Scientist: What is the target?

Colleague: An AbrB/MazE/SpoVT family DNA-binding domain-containing protein from Acetobacteraceae, possibly just one domain of it.

Scientist: And the site?

Colleague: A helical surface rich in arginines and acidic residues, with neighbouring loops. All structures and binding effects here are model predictions, not experimental findings.

Scientist: The target sequence is: MAHNYAKPLTEQVRIERVLSRIPQDWGIRVERVPSQGWKAYLHPPEYDEQEGMFFETLAEALEDIWRKMRR

The starting nanobody, numbered sequentially rather than by an antibody scheme, is: EVQLVESGGGLVQPGGSLRLSCAASGRIPDDGMLGWYRQAPGKGRELVAGISVISGITGYADSVKGRFTISRDNAKNTLYLQMNSLRPEDTAVYYCAFFDLSVPPGSGEKSEYWGQGTLVTVSS

Backbone model:
Amino acid sequence: MAHNYAKPLTEQVRIERVLSRIPQDWGIRVERVPSQGWKAYLHPPEYDEQEGMFFETLAEALEDIWRKMRR
Amino acid sequence: EVQLVESGGGLVQPGGSLRLSCAASGRIPDDGMLGWYRQAPGKGRELVAGISVISGITGYADSVKGRFTISRDNAKNTLYLQMNSLRPEDTAVYYCAFFDLSVPPGSGEKSEYWGQGTLVTVSS
């Protein structure tokens, strides 16, 4: 996919962007609970797994856990 | 540069309500998350509620779900936290924050913006 296009901020674009920013040696998992929505977790090597909040959509759950990143 | 200013904190009895406001100066980019955090005496700062700028979808910490409501008035460039059924354990300094998701990791560009905080005390 070419980077010379400005993509709209659709849910798919937002998900792809978060996943592309996460280092390949980090653990990622997501949880879906029908009554609560989505929650994401990130696990940097040699550090404790980080837990996000529940959001109605996967995009928001992934962005939520990403905002906790330190870089 | 985004600047955030909280207001609406105060002293309230258990079971009471308060509405916090966070006025933003400057444009809030669509590509980010706004949130309310709180810090109780002797504790770390914790996320209480978040809202996606582009979608308006909200999330809450388990401890406040059902009692607190985050909302935004785009025309006034203001974020709100409606706090109902307040408890003594809700006593904290409450902070408004914006996280700019458009900033790539490692760029060195500022991606976090915080207000000064507003004190909420829940006591009989």

Each variant is compared with the template, the best design so far. What is the verdict on I57N/L101F?

Colleague: Beneficial, by prediction. In CDR2, I57 lay against target F55, T57 and E60; asparagine's amide instead hydrogen-bonds to E56 and E60. In CDR3, F101 keeps leucine's contacts with target R21 and E63, reaches R67 and adds a backbone hydrogen bond to R17. Either substitution could be responsible, and both enter the template.

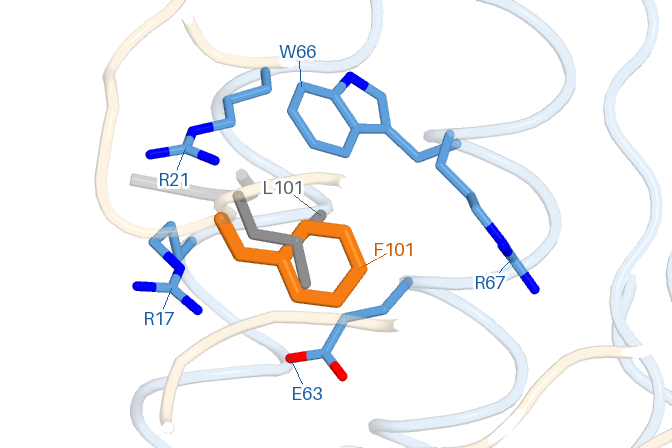
L101F near target R17, R21, E63 and R67, with the old side chain gray, the new one orange and target residues blue. Dashes in these pictures mark polar contacts in a single prediction; the description keeps to bonds found in a majority of the models.

Scientist: Is binding better after D31S/N57D/S102P, or not?

Colleague: It's predicted to be far worse, with no reliable pose. D31 in CDR1 had a salt bridge to target R17, while S102 in CDR3 only grazed the target. Aspartate at 57 would face acidic target E56 and E60, so repulsion is plausible, though the three substitutions can't be separated.

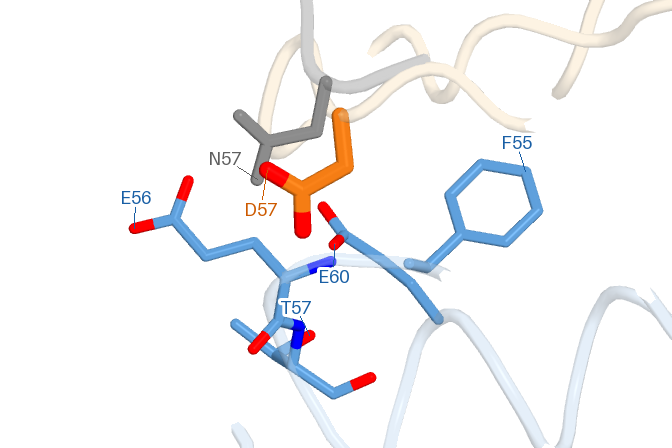
N57D laid onto the earlier pose, near target E56 and E60.

Scientist: Would the G59Y variant bind less well than the template?

Colleague: Yes, far less well, the model says, and it finds no convincing placement. This CDR2 glycine skims target M53, F54 and F55, probably leaving too little room for a ring.

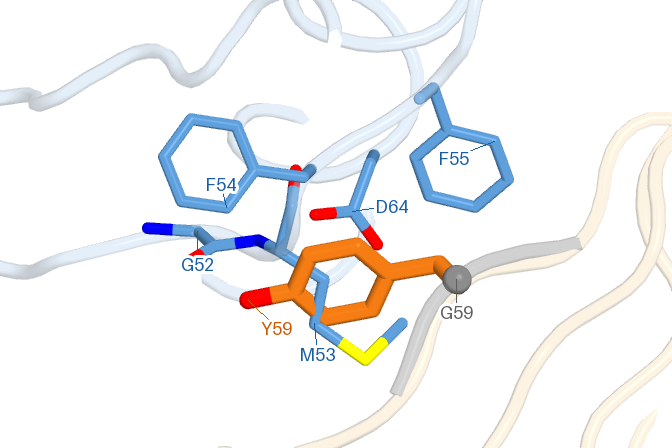
G59Y laid onto the earlier pose, near target M53, F54 and F55.

Scientist: Is the F101Y variant a weaker or stronger partner?

Colleague: Apparently neither, as modelled. Tyrosine still rests against target E63 and R67 and keeps the backbone bond to R21, though not to R17. The added hydroxyl finds no partner, and F101 stays.

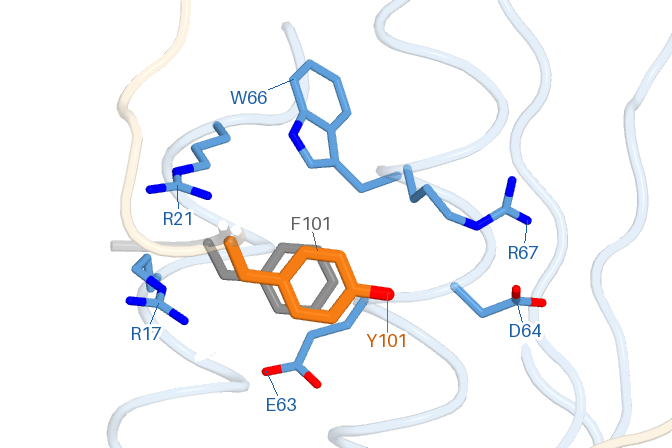
F101Y near target R17, R21, E63 and R67.

Scientist: Does G50Q/F101N cost us anything?

Colleague: Yes, much of the predicted binding is lost. In CDR2, glutamine reaches target F55 and hydrogen-bonds to R67, both of which glycine only brushed. But N101 loses the ring's contacts with E63 and R67, and binder L47 leaves R67. The new bond may not repay the lost packing.

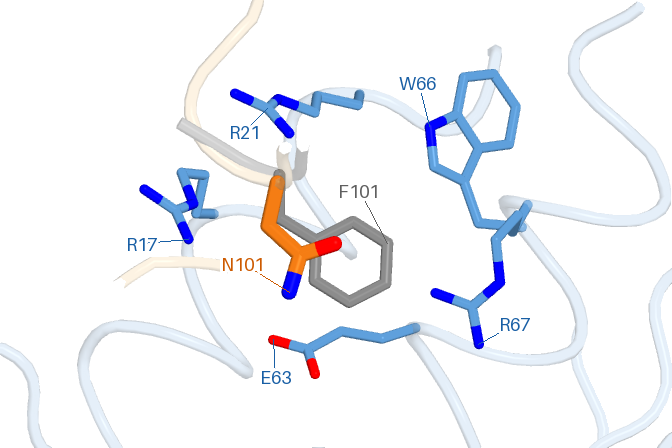
F101N near target R21, E63 and R67.

Scientist: What happens to affinity with G50N/F99Y?

Colleague: Predicted affinity falls steeply, and the complex becomes uncertain. F99 in CDR3 lay against target R67, and G50 is close to that same arginine. Enlarging both might crowd it, but neither can be blamed alone.

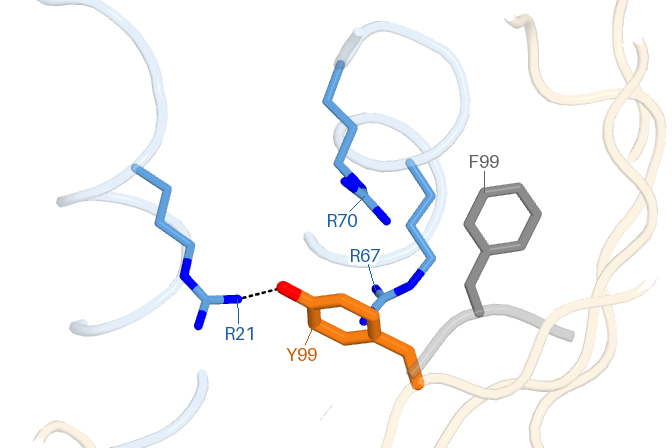
F99Y near target R21, R67 and R70.

Scientist: Your verdict on D31I/G59V?

Colleague: Strongly detrimental in the prediction, with no trustworthy pose. Isoleucine cannot form D31's salt bridge to target R17, and valine adds bulk where tyrosine already fared badly. That fits a tight space at 59 without proving it.

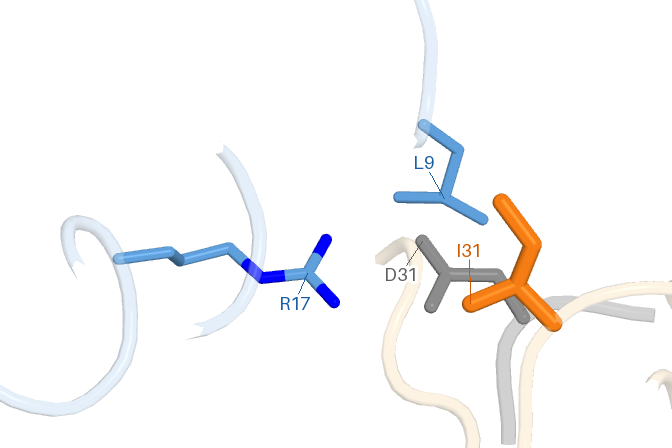
D31I laid onto the earlier pose, near target L9 and R17.

Scientist: Is binding better after E112G?

Colleague: Better, yes, as computed. This CDR3 glutamate formed a salt bridge with target R71, whereas glycine makes no lasting contact. The contacts don't explain the gain, but G112 joins the template.

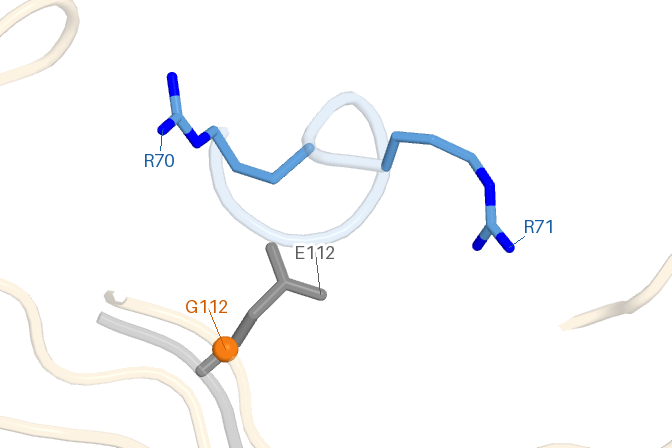
E112G near target R70 and R71.

Scientist: Would F99Y/F101L/G112Y bind less well than that template?

Colleague: No, it's expected to bind better. Y99 keeps phenylalanine's contacts with target R67 and R70 and adds packing and a hydrogen bond with W66. Y112 lies along R67, R70 and R71 and hydrogen-bonds to R67's backbone. The restored L101 gives up R67 but keeps R21 and E63.

Tyrosine suits such a patch, offering a flat face to arginines and a hydroxyl for bonding. All three substitutions carry forward and share the credit. Y99 is evidently acceptable here, which casts suspicion on G50N in the earlier pair.

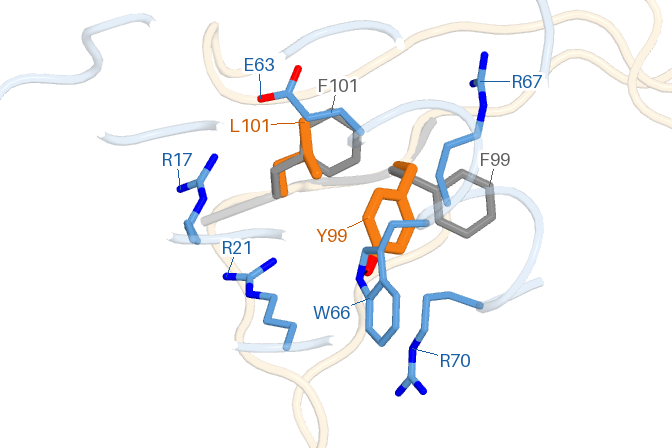
F101L and F99Y near target R21, E63, W66, R67 and R70.

Scientist: Is the Y99R variant weaker or stronger?

Colleague: Much weaker, it appears from the model, which cannot place it reliably. The ring that met target W66 is gone, and a positive charge would sit beside R67 and R70, probably repelling them.

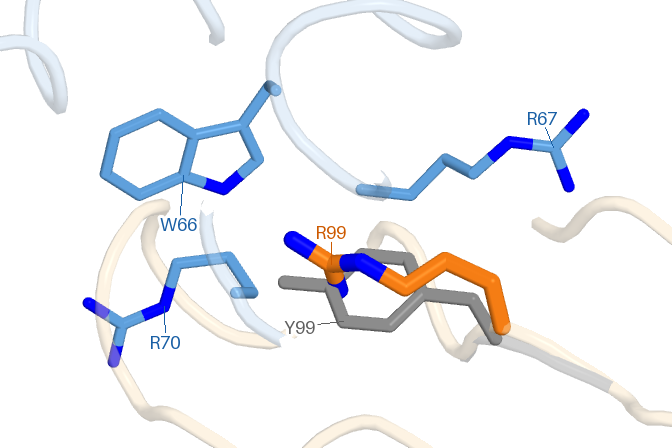
Y99R laid onto the earlier pose, near target W66, R67 and R70.

Scientist: Does S52Q/Y99R cost us binding?

Colleague: Yes, the predicted loss is large, again without a dependable pose. S52 in CDR2 sat against target E60. Since Y99R does such damage alone, we learn little about glutamine there.

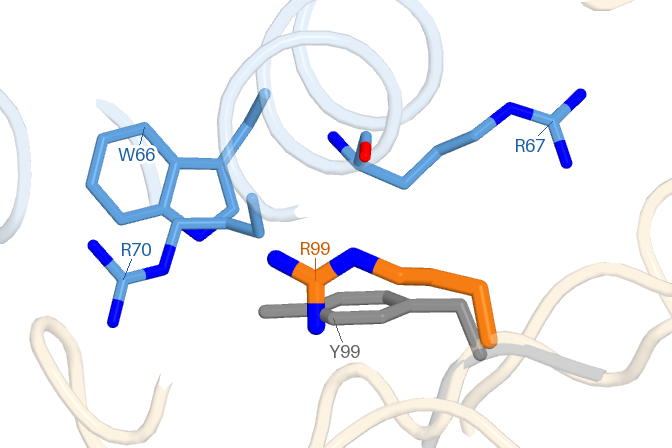
Y99R, from S52Q/Y99R, laid onto the earlier pose near target W66, R67 and R70.

Scientist: What happens to affinity with T58S?

Colleague: Computed affinity holds steady. Both residues at this CDR2 position only brush target F54 and F55, so the methyl group seems to matter little. T58 stays.

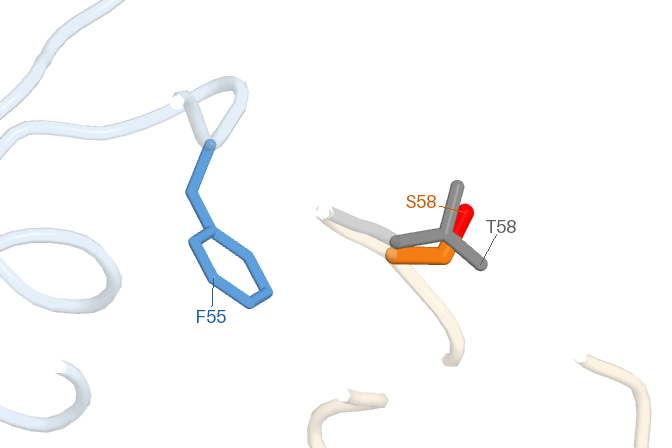
T58S near target F55.

Scientist: Verdict on N57E?

Colleague: Predicted to be very detrimental, with no credible pose. A neutral amide that bonded to target E56 and E60 becomes a longer, negative side chain. This lone substitution supports the repulsion suspected with N57D.

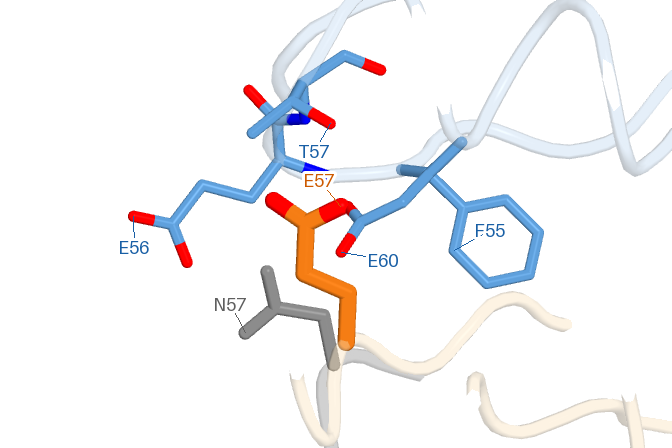
N57E laid onto the earlier pose, near target E56 and E60.

Scientist: Is binding better after L34D/L101N/Y112F, or not?

Colleague: No, it's far worse in the model. The pose shifts, and N101 hydrogen-bonds to target R14, R17, R21 and E63. However, F112 loses tyrosine's bond to R67's backbone and its contact with R71, and binder D31 loses its salt bridge. Position 34 in CDR1 hardly meets the target either way, but aspartate may unsettle the nanobody's core, where this side chain usually points. Extra hydrogen bonds don't guarantee a better design.

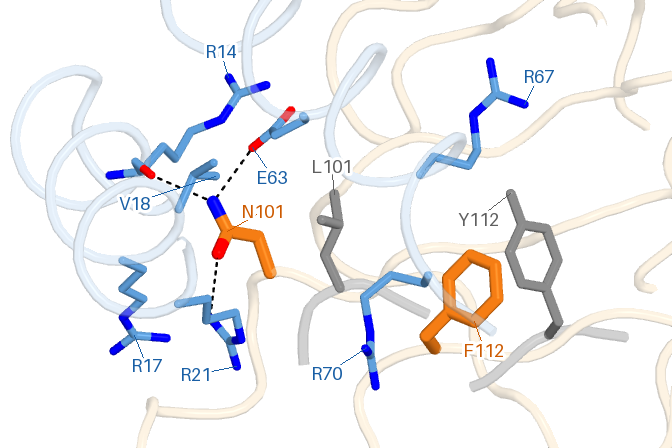
L101N and Y112F near target R17, R21, E63, R67 and R70.

Scientist: Would D31Y/Y99F/Y112E bind less well than the template?

Colleague: Yes, far less well, by prediction. Y31 trades the salt bridge to target R17 for contact with R14 and a hydrogen bond to E63. F99 keeps only R67, and E112 merely grazes R70. Losing both CDR3 tyrosines is a likely cause, though it isn't isolated.

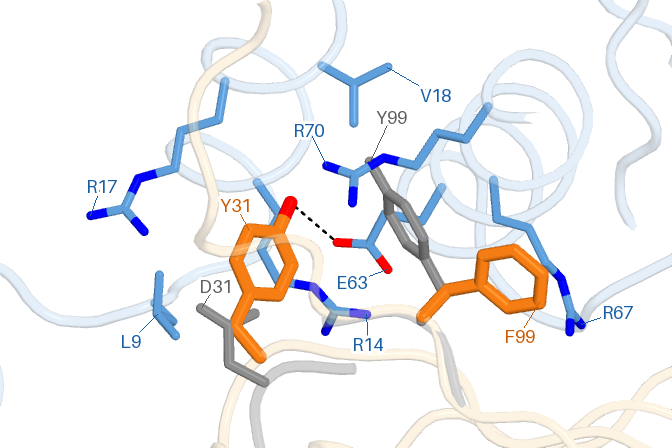
D31Y and Y99F near target L9, R14, E63 and R67.

Scientist: Is the D31W variant a weaker or stronger partner?

Colleague: Neither, the prediction suggests. Tryptophan keeps target L9, spreads over R14, R17, V18 and R21, and hydrogen-bonds to E63. That broad contact may just offset the lost salt bridge, which therefore looks replaceable. D31 stays.

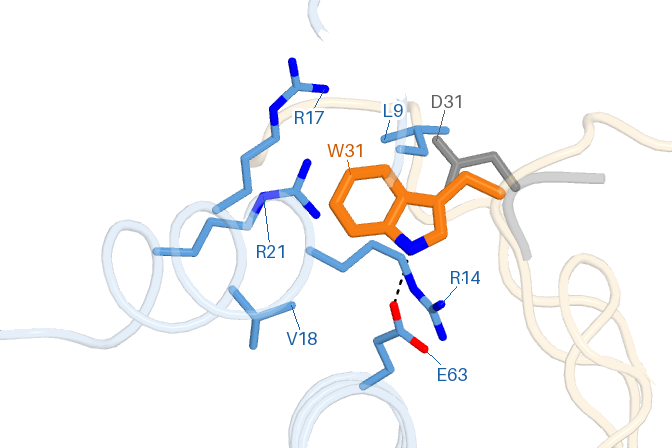
D31W near target L9, R14, R17, V18, R21 and E63.

Scientist: Does G35L/S55D cost us anything?

Colleague: Yes, predicted binding drops sharply, and the placement is unreliable. G35 in CDR1 lies just within reach of target R67, where leucine might crowd. S55 in CDR2 hydrogen-bonded to target E60, which would tend to repel aspartate. Either could be at fault.

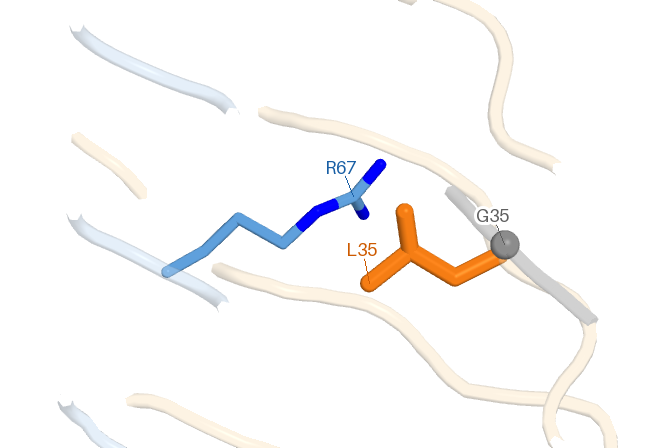
G35L laid onto the earlier pose, near target R67.

Scientist: What happens to affinity when I54T is introduced?

Colleague: Modelled affinity is about unchanged. This CDR2 isoleucine only skimmed target L9 and R14. Threonine settles against R14, while binder L101 gains a backbone bond to R17 and binder P105 loses W66. These shifts may cancel, and I54 stays.

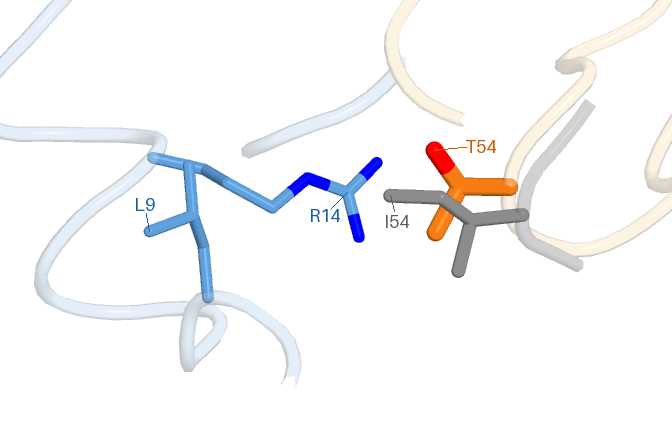
I54T near target L9 and R14.

Scientist: And the verdict on M33D/G50W?

Colleague: Heavily detrimental, as computed, with no settled pose. M33 in CDR1 nestled among target F55, E63, D64 and R67. Aspartate would bring negative charge to two acids, and tryptophan may not fit where glycine did. Their effects can't be separated.

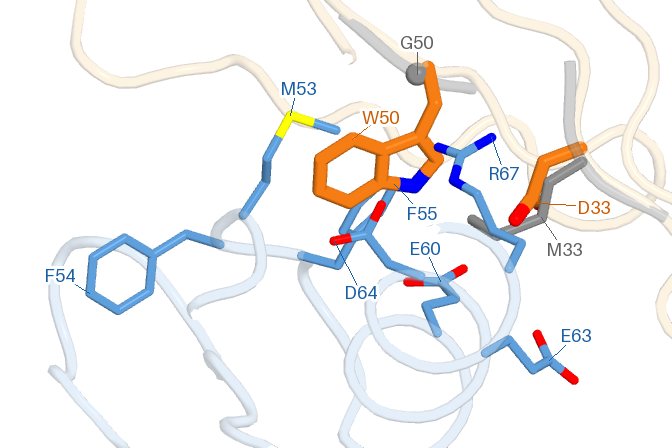
M33D and G50W laid onto the earlier pose, near target M53, F55, E63, D64 and R67.

Scientist: Which design is best overall?

Colleague: The template carrying I57N/F99Y/E112Y relative to the start. It is predicted to bind far better than the starting design, with a confidently modelled interface.

Its sequence is: EVQLVESGGGLVQPGGSLRLSCAASGRIPDDGMLGWYRQAPGKGRELVAGISVISGNTGYADSVKGRFTISRDNAKNTLYLQMNSLRPEDTAVYYCAFYDLSVPPGSGEKSYYWGQGTLVTVSS

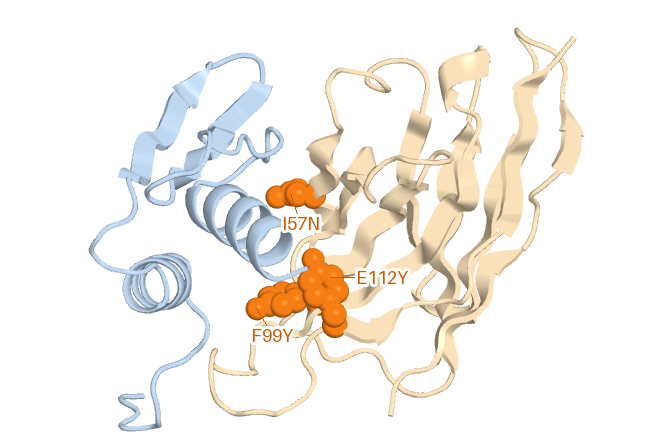
The whole final complex, target pale blue and binder pale orange, with side chains that differ from the start as orange spheres.

Scientist: So what does this target want from a binder?

Colleague: The predictions favor tyrosines at binder positions 99 and 112, against target W66, R67, R70 and R71. They favor neutral hydrogen-bonding residues, binder N57 and S55, at the acidic patch of target E56 and E60. Binder M33 and L47 supply nonpolar packing near target F55, M53 and R67. Position 101 accepts leucine or an aromatic ring beside target E63, and position 31 takes aspartate or tryptophan beside target R17.

The clearest things to avoid are negative charge at binder 57, arginine at 99 and bulk at 59. Larger residues at 35 and 50, aspartate at 33, 34 or 55, and asparagine at 101 also look unfavorable, though they appear only alongside other substitutions.